Engineer: The target is a bacterial SCP orthologue domain-containing protein from Actinomycetota.

Target sequence: MILSYEHNLEISKTTEQVAVKYCLQLLHEKVPGNSVEVRIPPHAAVQVIEGIKHKRGTPPAVIEMDAKTWIHLAIGKTTWVTAKSKGLISASGERADLSTVLPLLSAQDLG

Starting binder sequence: MTEKEFEEKLDKMLEEAKKSPEFESMLGKAAVFLIIGAEENEFLLKLFDKVDEFFIEAKEKKLKNQ

Backbone model:
């Protein structure tokens, strides 16, 4: 059975992509750098967090999640700890932790 | 917030985005606002086309101004 949200997501694919990219831009502005890649497939990816550049042969730190989880983290509707405990976030690498920089938008910003 | 009030707020955010040199950022904020609102009220799903149309219109306008 296809979930209602997934059906509406297909109708509004552009809107979701725009929202995802906006939140990734806010993250990059808050913690610029190239030590961690945040991927929100199929929409976008960004590199963030200043740090030690990767040695040859060492995989980069990667965070991956779906758009719903990402937007909820950005506005504070869920927390990093909660979302990770539910298996909604794939995070590998030493600096792959956004708990100290979330949320990115306040309730005042949204209305 | 009523559905009418939500739609009016969204329209205002989109119009401000149209006037801003930071159009993509302002449109993104409106998109987040709509997505979160529509999770709580399915009536608002019909408003997704407004954001999509603004994105398409802005893209076409930039091509014309080259």

All structures here, and all verdicts on whether binding rises, falls or holds steady, are computed rather than measured.

What happens when the binder takes Asp52 to Ile, Phe55 to Leu and Lys61 to Glu?

Analyst: Computed binding goes down sharply, so the starting design remains the incumbent, the best so far. In its third helix, Asp52 hydrogen-bonds to the side chain and backbone of target Thr15, Phe55 rests against target Thr14 and Val18, and Lys61 has no steady contact. Isoleucine cannot make those bonds, which may matter, but the candidate has no reliable placement and the mutations cannot be judged separately.

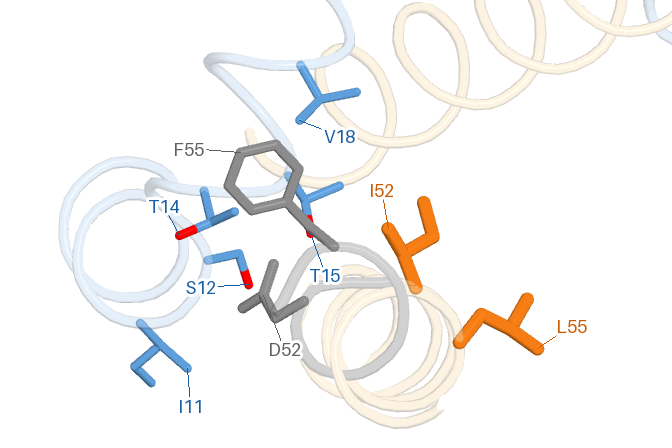
Asp52 to Ile and Phe55 to Leu are overlaid on the earlier pose, with old side chains gray, new ones orange and target residues, including Thr14, Thr15 and Val18, blue. Throughout, dashed lines are the polar contacts of just the one model drawn; a bond that most other predictions lack is treated as absent in the text.

Engineer: What about Ile36 to Val, in the binder's second helix?

Analyst: It is predicted to bind more weakly. Ile36 lies against target Ile71 and Ile75. Valine is one carbon smaller and may reach that hydrophobic pair less well, though its own contacts are uncertain.

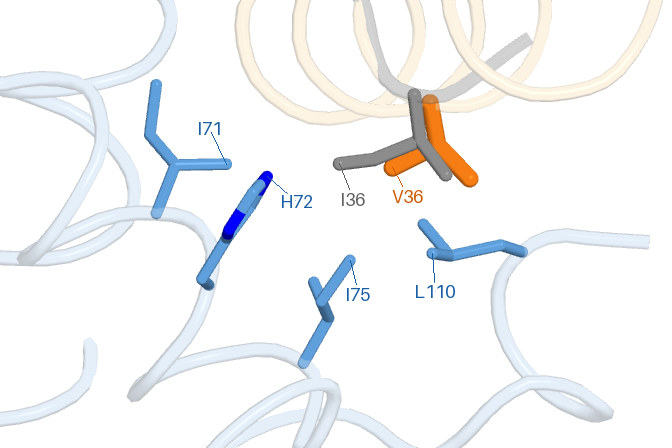
Ile36 to Val is shown with target Ile71, His72 and Ile75.

Engineer: And Leu27 to Trp with Glu39 to Tyr?

Analyst: Computed binding goes down. Leu27 sits against target Val18, which tryptophan only grazes. Glu39 has a hydrogen bond to target His72 and a salt bridge to Lys77, whereas tyrosine bonds to target Glu16 and leans on Lys68 and Ile71. Losing the charge pair is a plausible cost, but binder Lys29, Val51 and Phe55 also lose contacts.

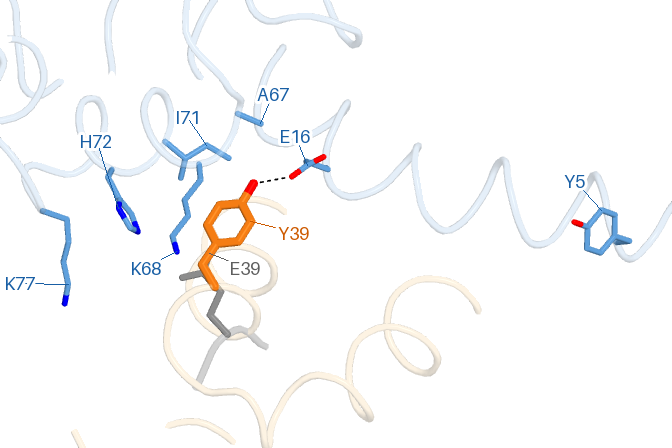
Glu39 to Tyr is shown with target Glu16, Lys68, His72 and Lys77.

Engineer: How does Lys9 to Tyr fare, in the first helix?

Analyst: This candidate is predicted to bind much more weakly. Lys9 only brushes target Gly111, and the tyrosine version cannot be placed with confidence. The contacts do not explain so large a drop.

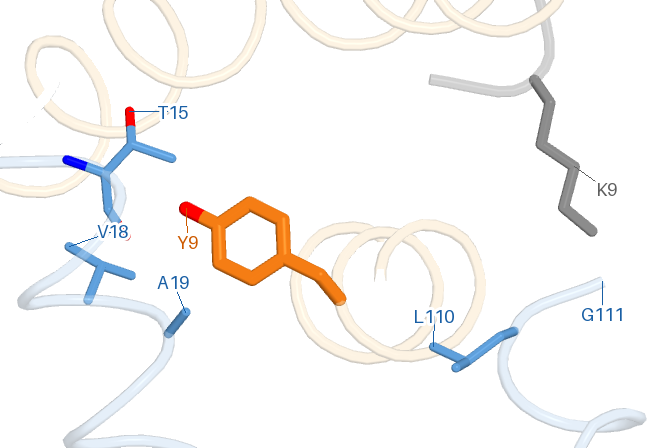
Lys9 to Tyr is overlaid on the earlier pose, with target Leu110 and Gly111.

Engineer: Suppose we combine Lys29 to Leu, Ile35 to Leu and Asp52 to Ile.

Analyst: The prediction is weaker binding, and the binder shifts. Leu29 keeps target Tyr22 and adds Leu105, but lacks lysine's hydrogen bond to the Asp109 backbone. Leu35 leaves target Thr15 and picks up Tyr5, Ile11 and Ala19. Ile52 touches target Thr15 and Val18 without aspartate's hydrogen bonds, and binder Glu39 loses its bond to target His72. The new contacts apparently fail to repay those lost.

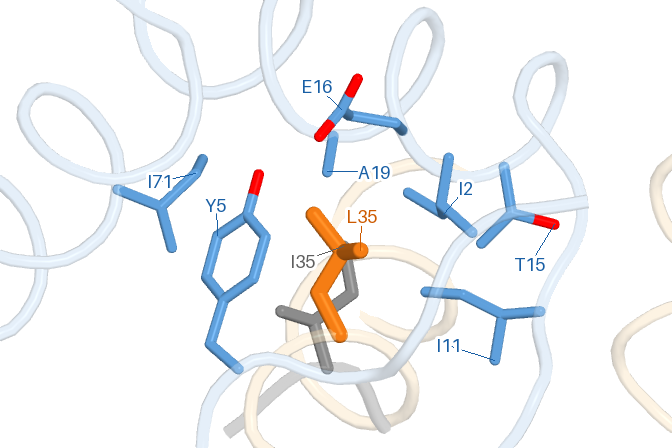
Ile35 to Leu is shown with target Tyr5, Ile11, Glu16 and Ile71.

Engineer: What do Ile35 to Val, Phe48 to Val and Val51 to Met do together?

Analyst: They lower computed binding. In the incumbent, Ile35 touches target Thr15, Glu16 and Ile71, Phe48 meets target Ser12, and Val51 meets target Thr15. Shortening residue 35 could loosen that packing, but there is no dependable new pose to check it against.

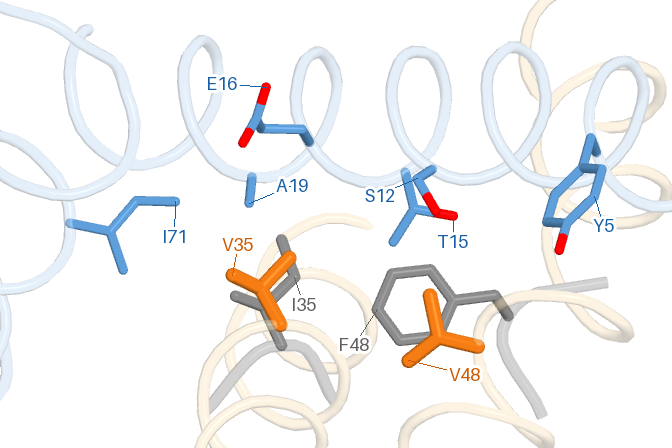
Ile35 to Val and Phe48 to Val are shown with target Ser12, Thr15 and Ile71.

Engineer: And Val32 to Ile with Asp52 to Phe?

Analyst: Computed binding falls steeply, with no trustworthy placement. Val32 nestles against target Ala19 and Leu110, where extra bulk may not fit, and phenylalanine cannot reproduce Asp52's hydrogen bonds to target Thr15. Either mutation could be responsible.

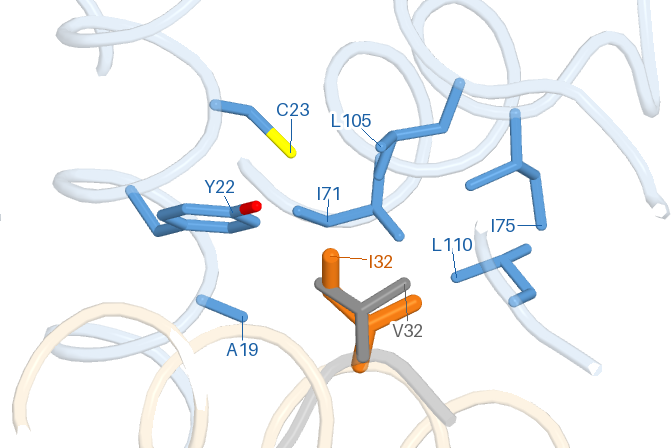
Val32 to Ile is shown with target Ala19, Leu105 and Leu110.

Engineer: What about Phe48 to Ser, in the third helix?

Analyst: It is predicted to bind much more tightly and becomes the incumbent. Phenylalanine presses on Ser12 in a target loop, while serine only skims target Ile11, Ser12 and Thr15. The gains appear elsewhere: binder Leu34 meets target Ile11, and binder Leu45 meets target Leu9 and Glu10. Removing the ring probably lets its neighbours settle against the loop.

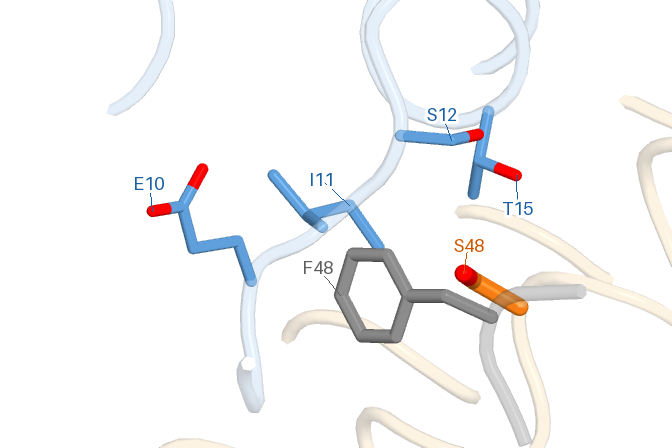
Phe48 to Ser is shown with target Glu10, Ile11, Ser12 and Thr15.

Engineer: From there, what follows from Ile36 to Glu, Glu40 to Gln and Ser48 to Gln?

Analyst: Computed binding goes up, and all three carry forward. Gln48 lies against target Ile11 and Ser12 and hydrogen-bonds to the backbone of Glu10 and Ser12, as suits a flexible amide beside a loop. Glu36 keeps target Ile75 but gives up Ile71, residue 40 has no steady contact in either form, and binder Leu34 loses target Ile11. The new bonds may help, but no mutation is isolated.

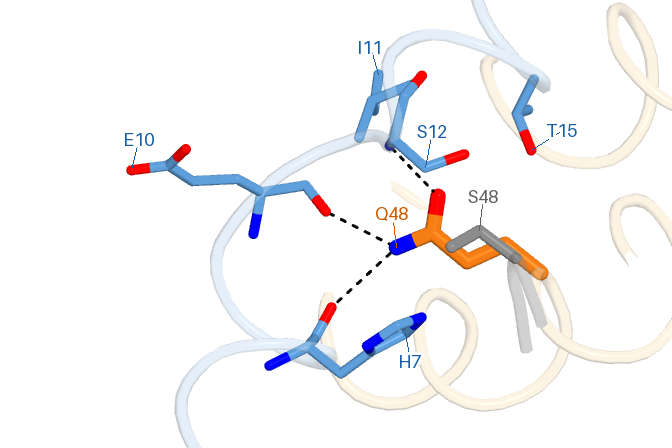
Ser48 to Gln is shown with target Glu10, Ile11 and Ser12.

Engineer: How about Ser25 to Tyr, Leu34 to His and Glu39 to Thr?

Analyst: Much weaker binding is predicted, and the pose is uncertain. In the incumbent, Ser25 hydrogen-bonds to target Gln25, Leu34 grazes target Thr15, and Glu39 engages target His72 and Lys77. Short, neutral threonine cannot keep the salt bridge, and tyrosine may crowd the serine's site, but their shares of the loss are unknown.

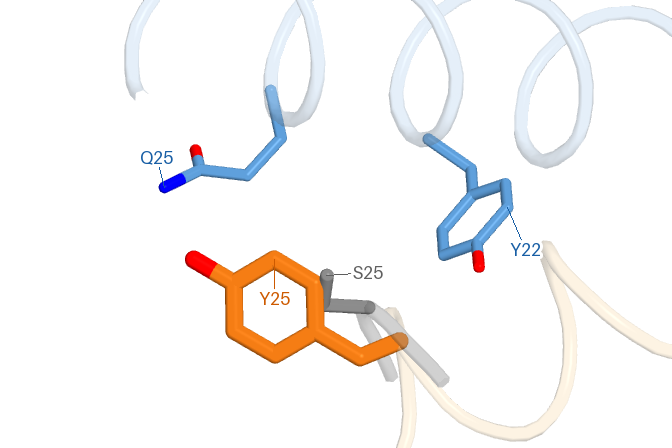
Ser25 to Tyr is shown with target Tyr22 and Gln25.

Engineer: And Glu42 to Val with Gln48 to His?

Analyst: Computed binding goes down a long way. Residue 42 loses its faint contact with target Leu9. Histidine only brushes target Ile11 and Ser12, without glutamine's bonds to the backbone. As with phenylalanine, a rigid ring may suit this loop poorly, although Val42 could contribute.

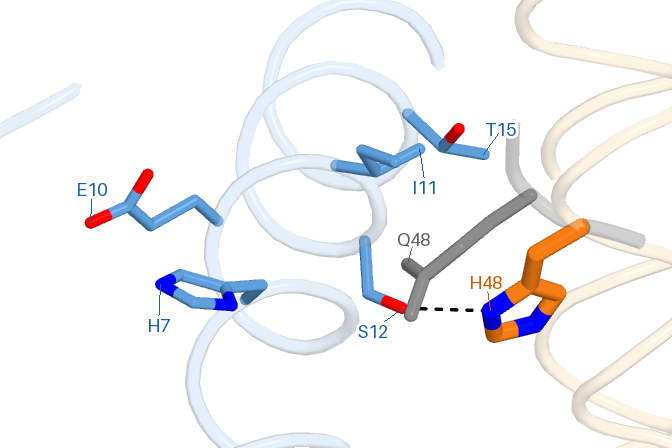
Gln48 to His is shown with target Glu10, Ile11 and Ser12.

Engineer: What is the result of Lys9 to Arg and Phe33 to Asp?

Analyst: The candidate is predicted to bind far more weakly and has no reliable pose. In the incumbent, Lys9 hydrogen-bonds to the backbone of target Gly111, and Phe33 covers target Leu110. Arginine preserves the charge, while aspartate puts a charge beside a hydrophobic partner. That makes Asp33 suspect, but position 9 has already proved sensitive by itself.

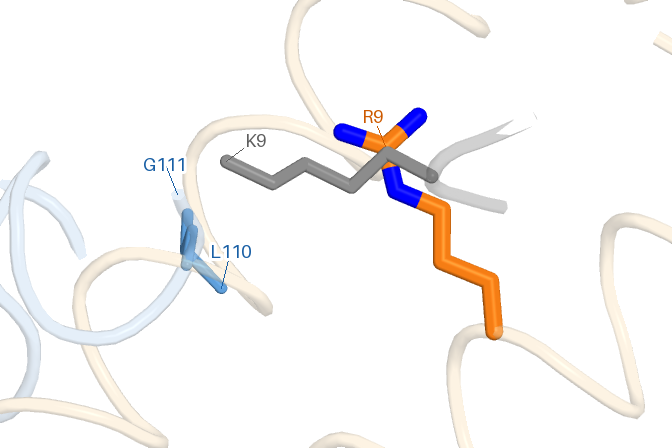
Lys9 to Arg is overlaid on the earlier pose, with target Leu110 and Gly111.

Engineer: What about Glu42 to Pro with Phe55 to Ala?

Analyst: This pair is predicted to bind more tightly, giving a new incumbent. Proline, like glutamate, only grazes target Leu9. Alanine gives up the ring's packing against target Thr14 and Val18, keeping a light touch on Thr14. Elsewhere, binder Glu24 gains a salt bridge to target Lys21, Val32 reaches target Leu105 and Asp52 meets target Thr14, while binder Ala31 and Ile35 lose target Thr15. This suggests a small resettling, which either mutation might cause.

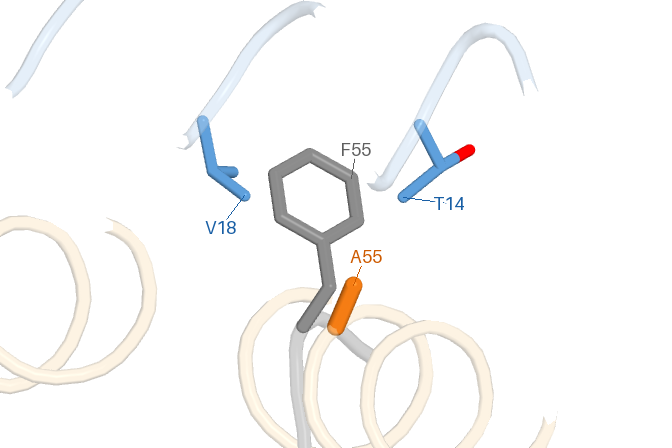
Phe55 to Ala is shown with target Thr14 and Val18.

Engineer: How do Val32 to Trp and Glu36 to Trp compare with that?

Analyst: Computed binding drops sharply. Trp32 leaves target Ala19 and adds Tyr22, Cys23 and Ile75, while Trp36 adds target Ala107. Meanwhile, binder Glu24 loses its salt bridge and Asp52 comes off target Thr14. The large rings touch more of the target but may disturb the overall fit.

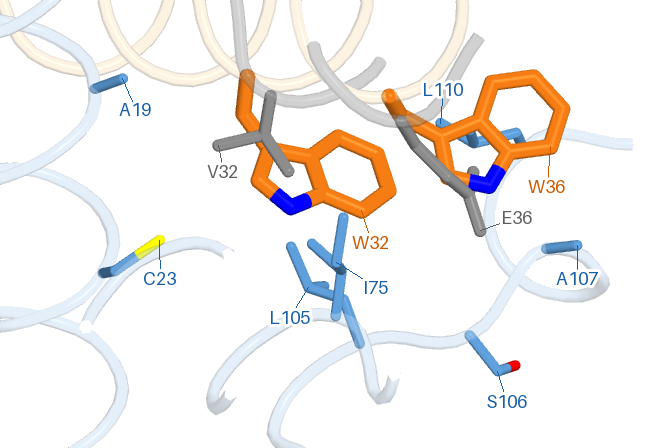
Val32 to Trp and Glu36 to Trp are shown with target Ala19, Ile75, Leu105 and Leu110.

Engineer: And Val32 to Trp alone?

Analyst: That is also predicted to bind much more weakly, so this mutation suffices for a large loss. No convincing pose emerges. The likely reading is that the space bounded by target Ala19, Leu105 and Leu110 accommodates valine but is too tight for tryptophan.

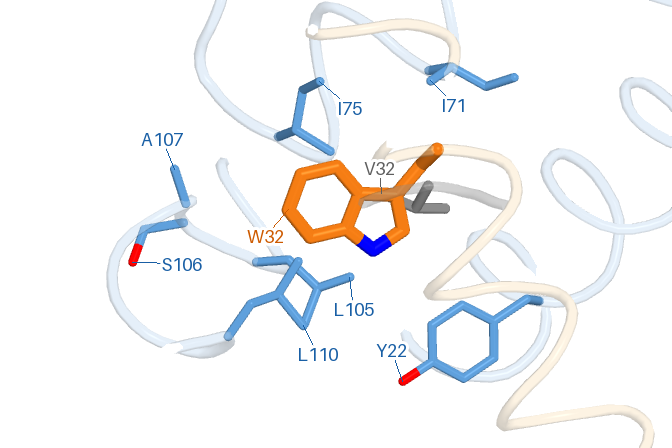
Val32 to Trp is shown with target Tyr22, Leu105 and Leu110.

Engineer: What happens with Lys29 to Trp and Glu36 to Ile?

Analyst: Computed binding goes down heavily. Trp29 keeps lysine's partners, target Tyr22 and Leu110, and adds Leu105 and Asp109. Ile36 trades target Leu110 for Ile71. Although binder Glu39 regains its salt bridge, Glu24 loses its own, and Val32 parts from target Leu105 and Leu110. Tryptophan may be displacing the valine from those leucines, but its effect is not isolated.

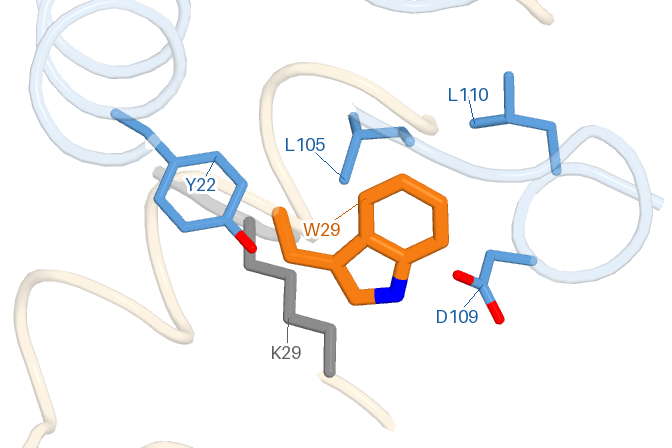
Lys29 to Trp is shown with target Tyr22, Leu105, Asp109 and Leu110.

Engineer: How does Gln48 to Val fare?

Analyst: Computed binding is about unchanged, and the incumbent keeps glutamine. Valine still lies against target Ile11 and Ser12, but loses Thr15 and the hydrogen bonds to the loop backbone. Those bonds therefore seem dispensable when a compact side chain fits there.

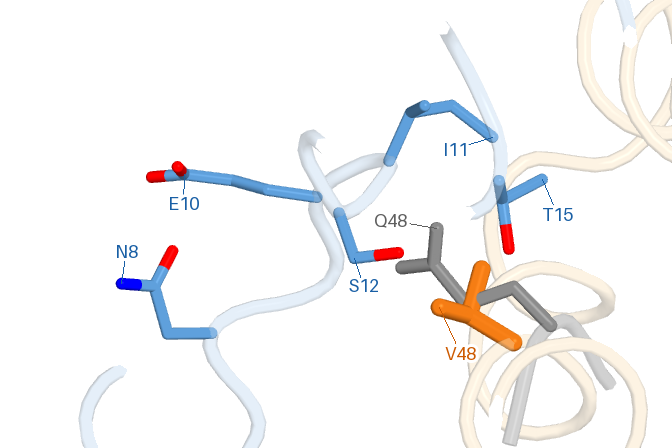
Gln48 to Val is shown with target Glu10, Ile11 and Ser12.

Engineer: And Ser25 to Glu, Lys29 to Met and Gln48 to Ala?

Analyst: The candidate is predicted to bind far more weakly. Glu25 keeps the hydrogen bond to target Gln25 but sits near target Glu29, a like charge. Met29 holds target Tyr22 and loses Leu110, Ala48 only skims the loop, and binder Glu24 loses its salt bridge. Since little serine is tolerated at 48, repulsion or the loss of lysine may matter more than the alanine.

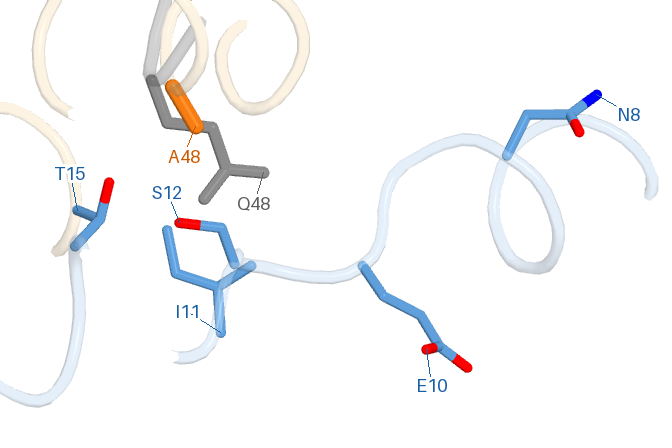
Gln48 to Ala is shown with target Ile11, Ser12 and Thr15.

Engineer: What about Lys9 to Asn with Lys29 to Val?

Analyst: Computed binding goes far down, and the new contacts cannot be assigned. Lys9 lightly touches target Leu110 and Gly111, while Lys29 lies along target Tyr22 and Leu110. Both replacements shorten the side chain and remove a positive charge, and either change could matter.

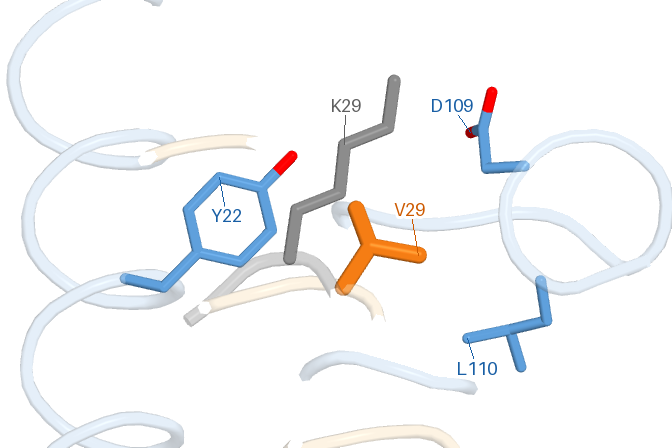
Lys29 to Val is shown with target Tyr22, Asp109 and Leu110.

Engineer: Which design ranks highest overall?

Analyst: The incumbent carrying Ile36 to Glu, Glu40 to Gln, Glu42 to Pro, Phe48 to Gln and Phe55 to Ala. It is predicted to bind much more tightly than the start, with a confidently modelled interface.

Its sequence: MTEKEFEEKLDKMLEEAKKSPEFESMLGKAAVFLIEGAEQNPFLLKLQDKVDEFAIEAKEKKLKNQ

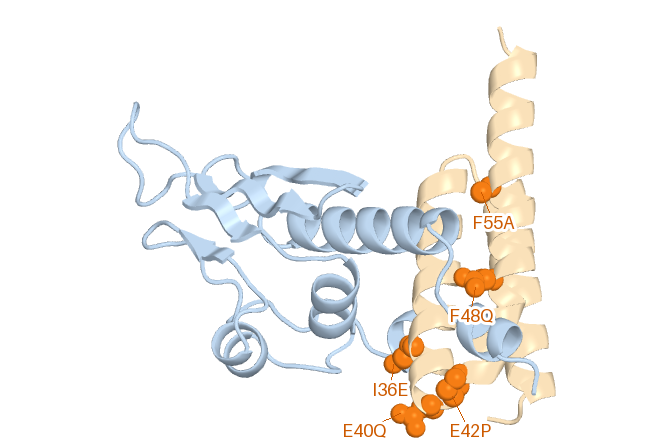
The whole complex is shown with the target pale blue, the binder pale orange and side chains that differ from the start as orange spheres.

Engineer: What does this target want from a binder?

Analyst: The predictions favor a closely fitted hydrophobic centre on the binder's second helix: Leu27 on target Val18, Ala31 and Val32 on target Ala19, Phe33 on target Leu110, and Ile35 on target Ile11 and Ile71. Lys29 and Glu36 lend their carbon chains to that packing, against target Tyr22 and Ile75 respectively. Polar partners flank it, with binder Glu24, Ser25 and Glu39 meeting target Lys21, Gln25 and His72.

On the third helix, they favor Leu45 against the target loop, a non-aromatic residue such as glutamine or valine at 48, Val51 on target Thr15, and Asp52 hydrogen-bonding to target Ser12 and Thr15. Position 55 can be small.

The clearest things to avoid in the binder, each seen alone, are phenylalanine at 48, tryptophan at 32, valine at 36 and tyrosine at 9. Replacing Lys29, Glu39 or Asp52 also accompanies weaker predicted binding, though always alongside other mutations. Overall, the predictions favor side chains that let both helices settle over bulky ones that merely add local contacts.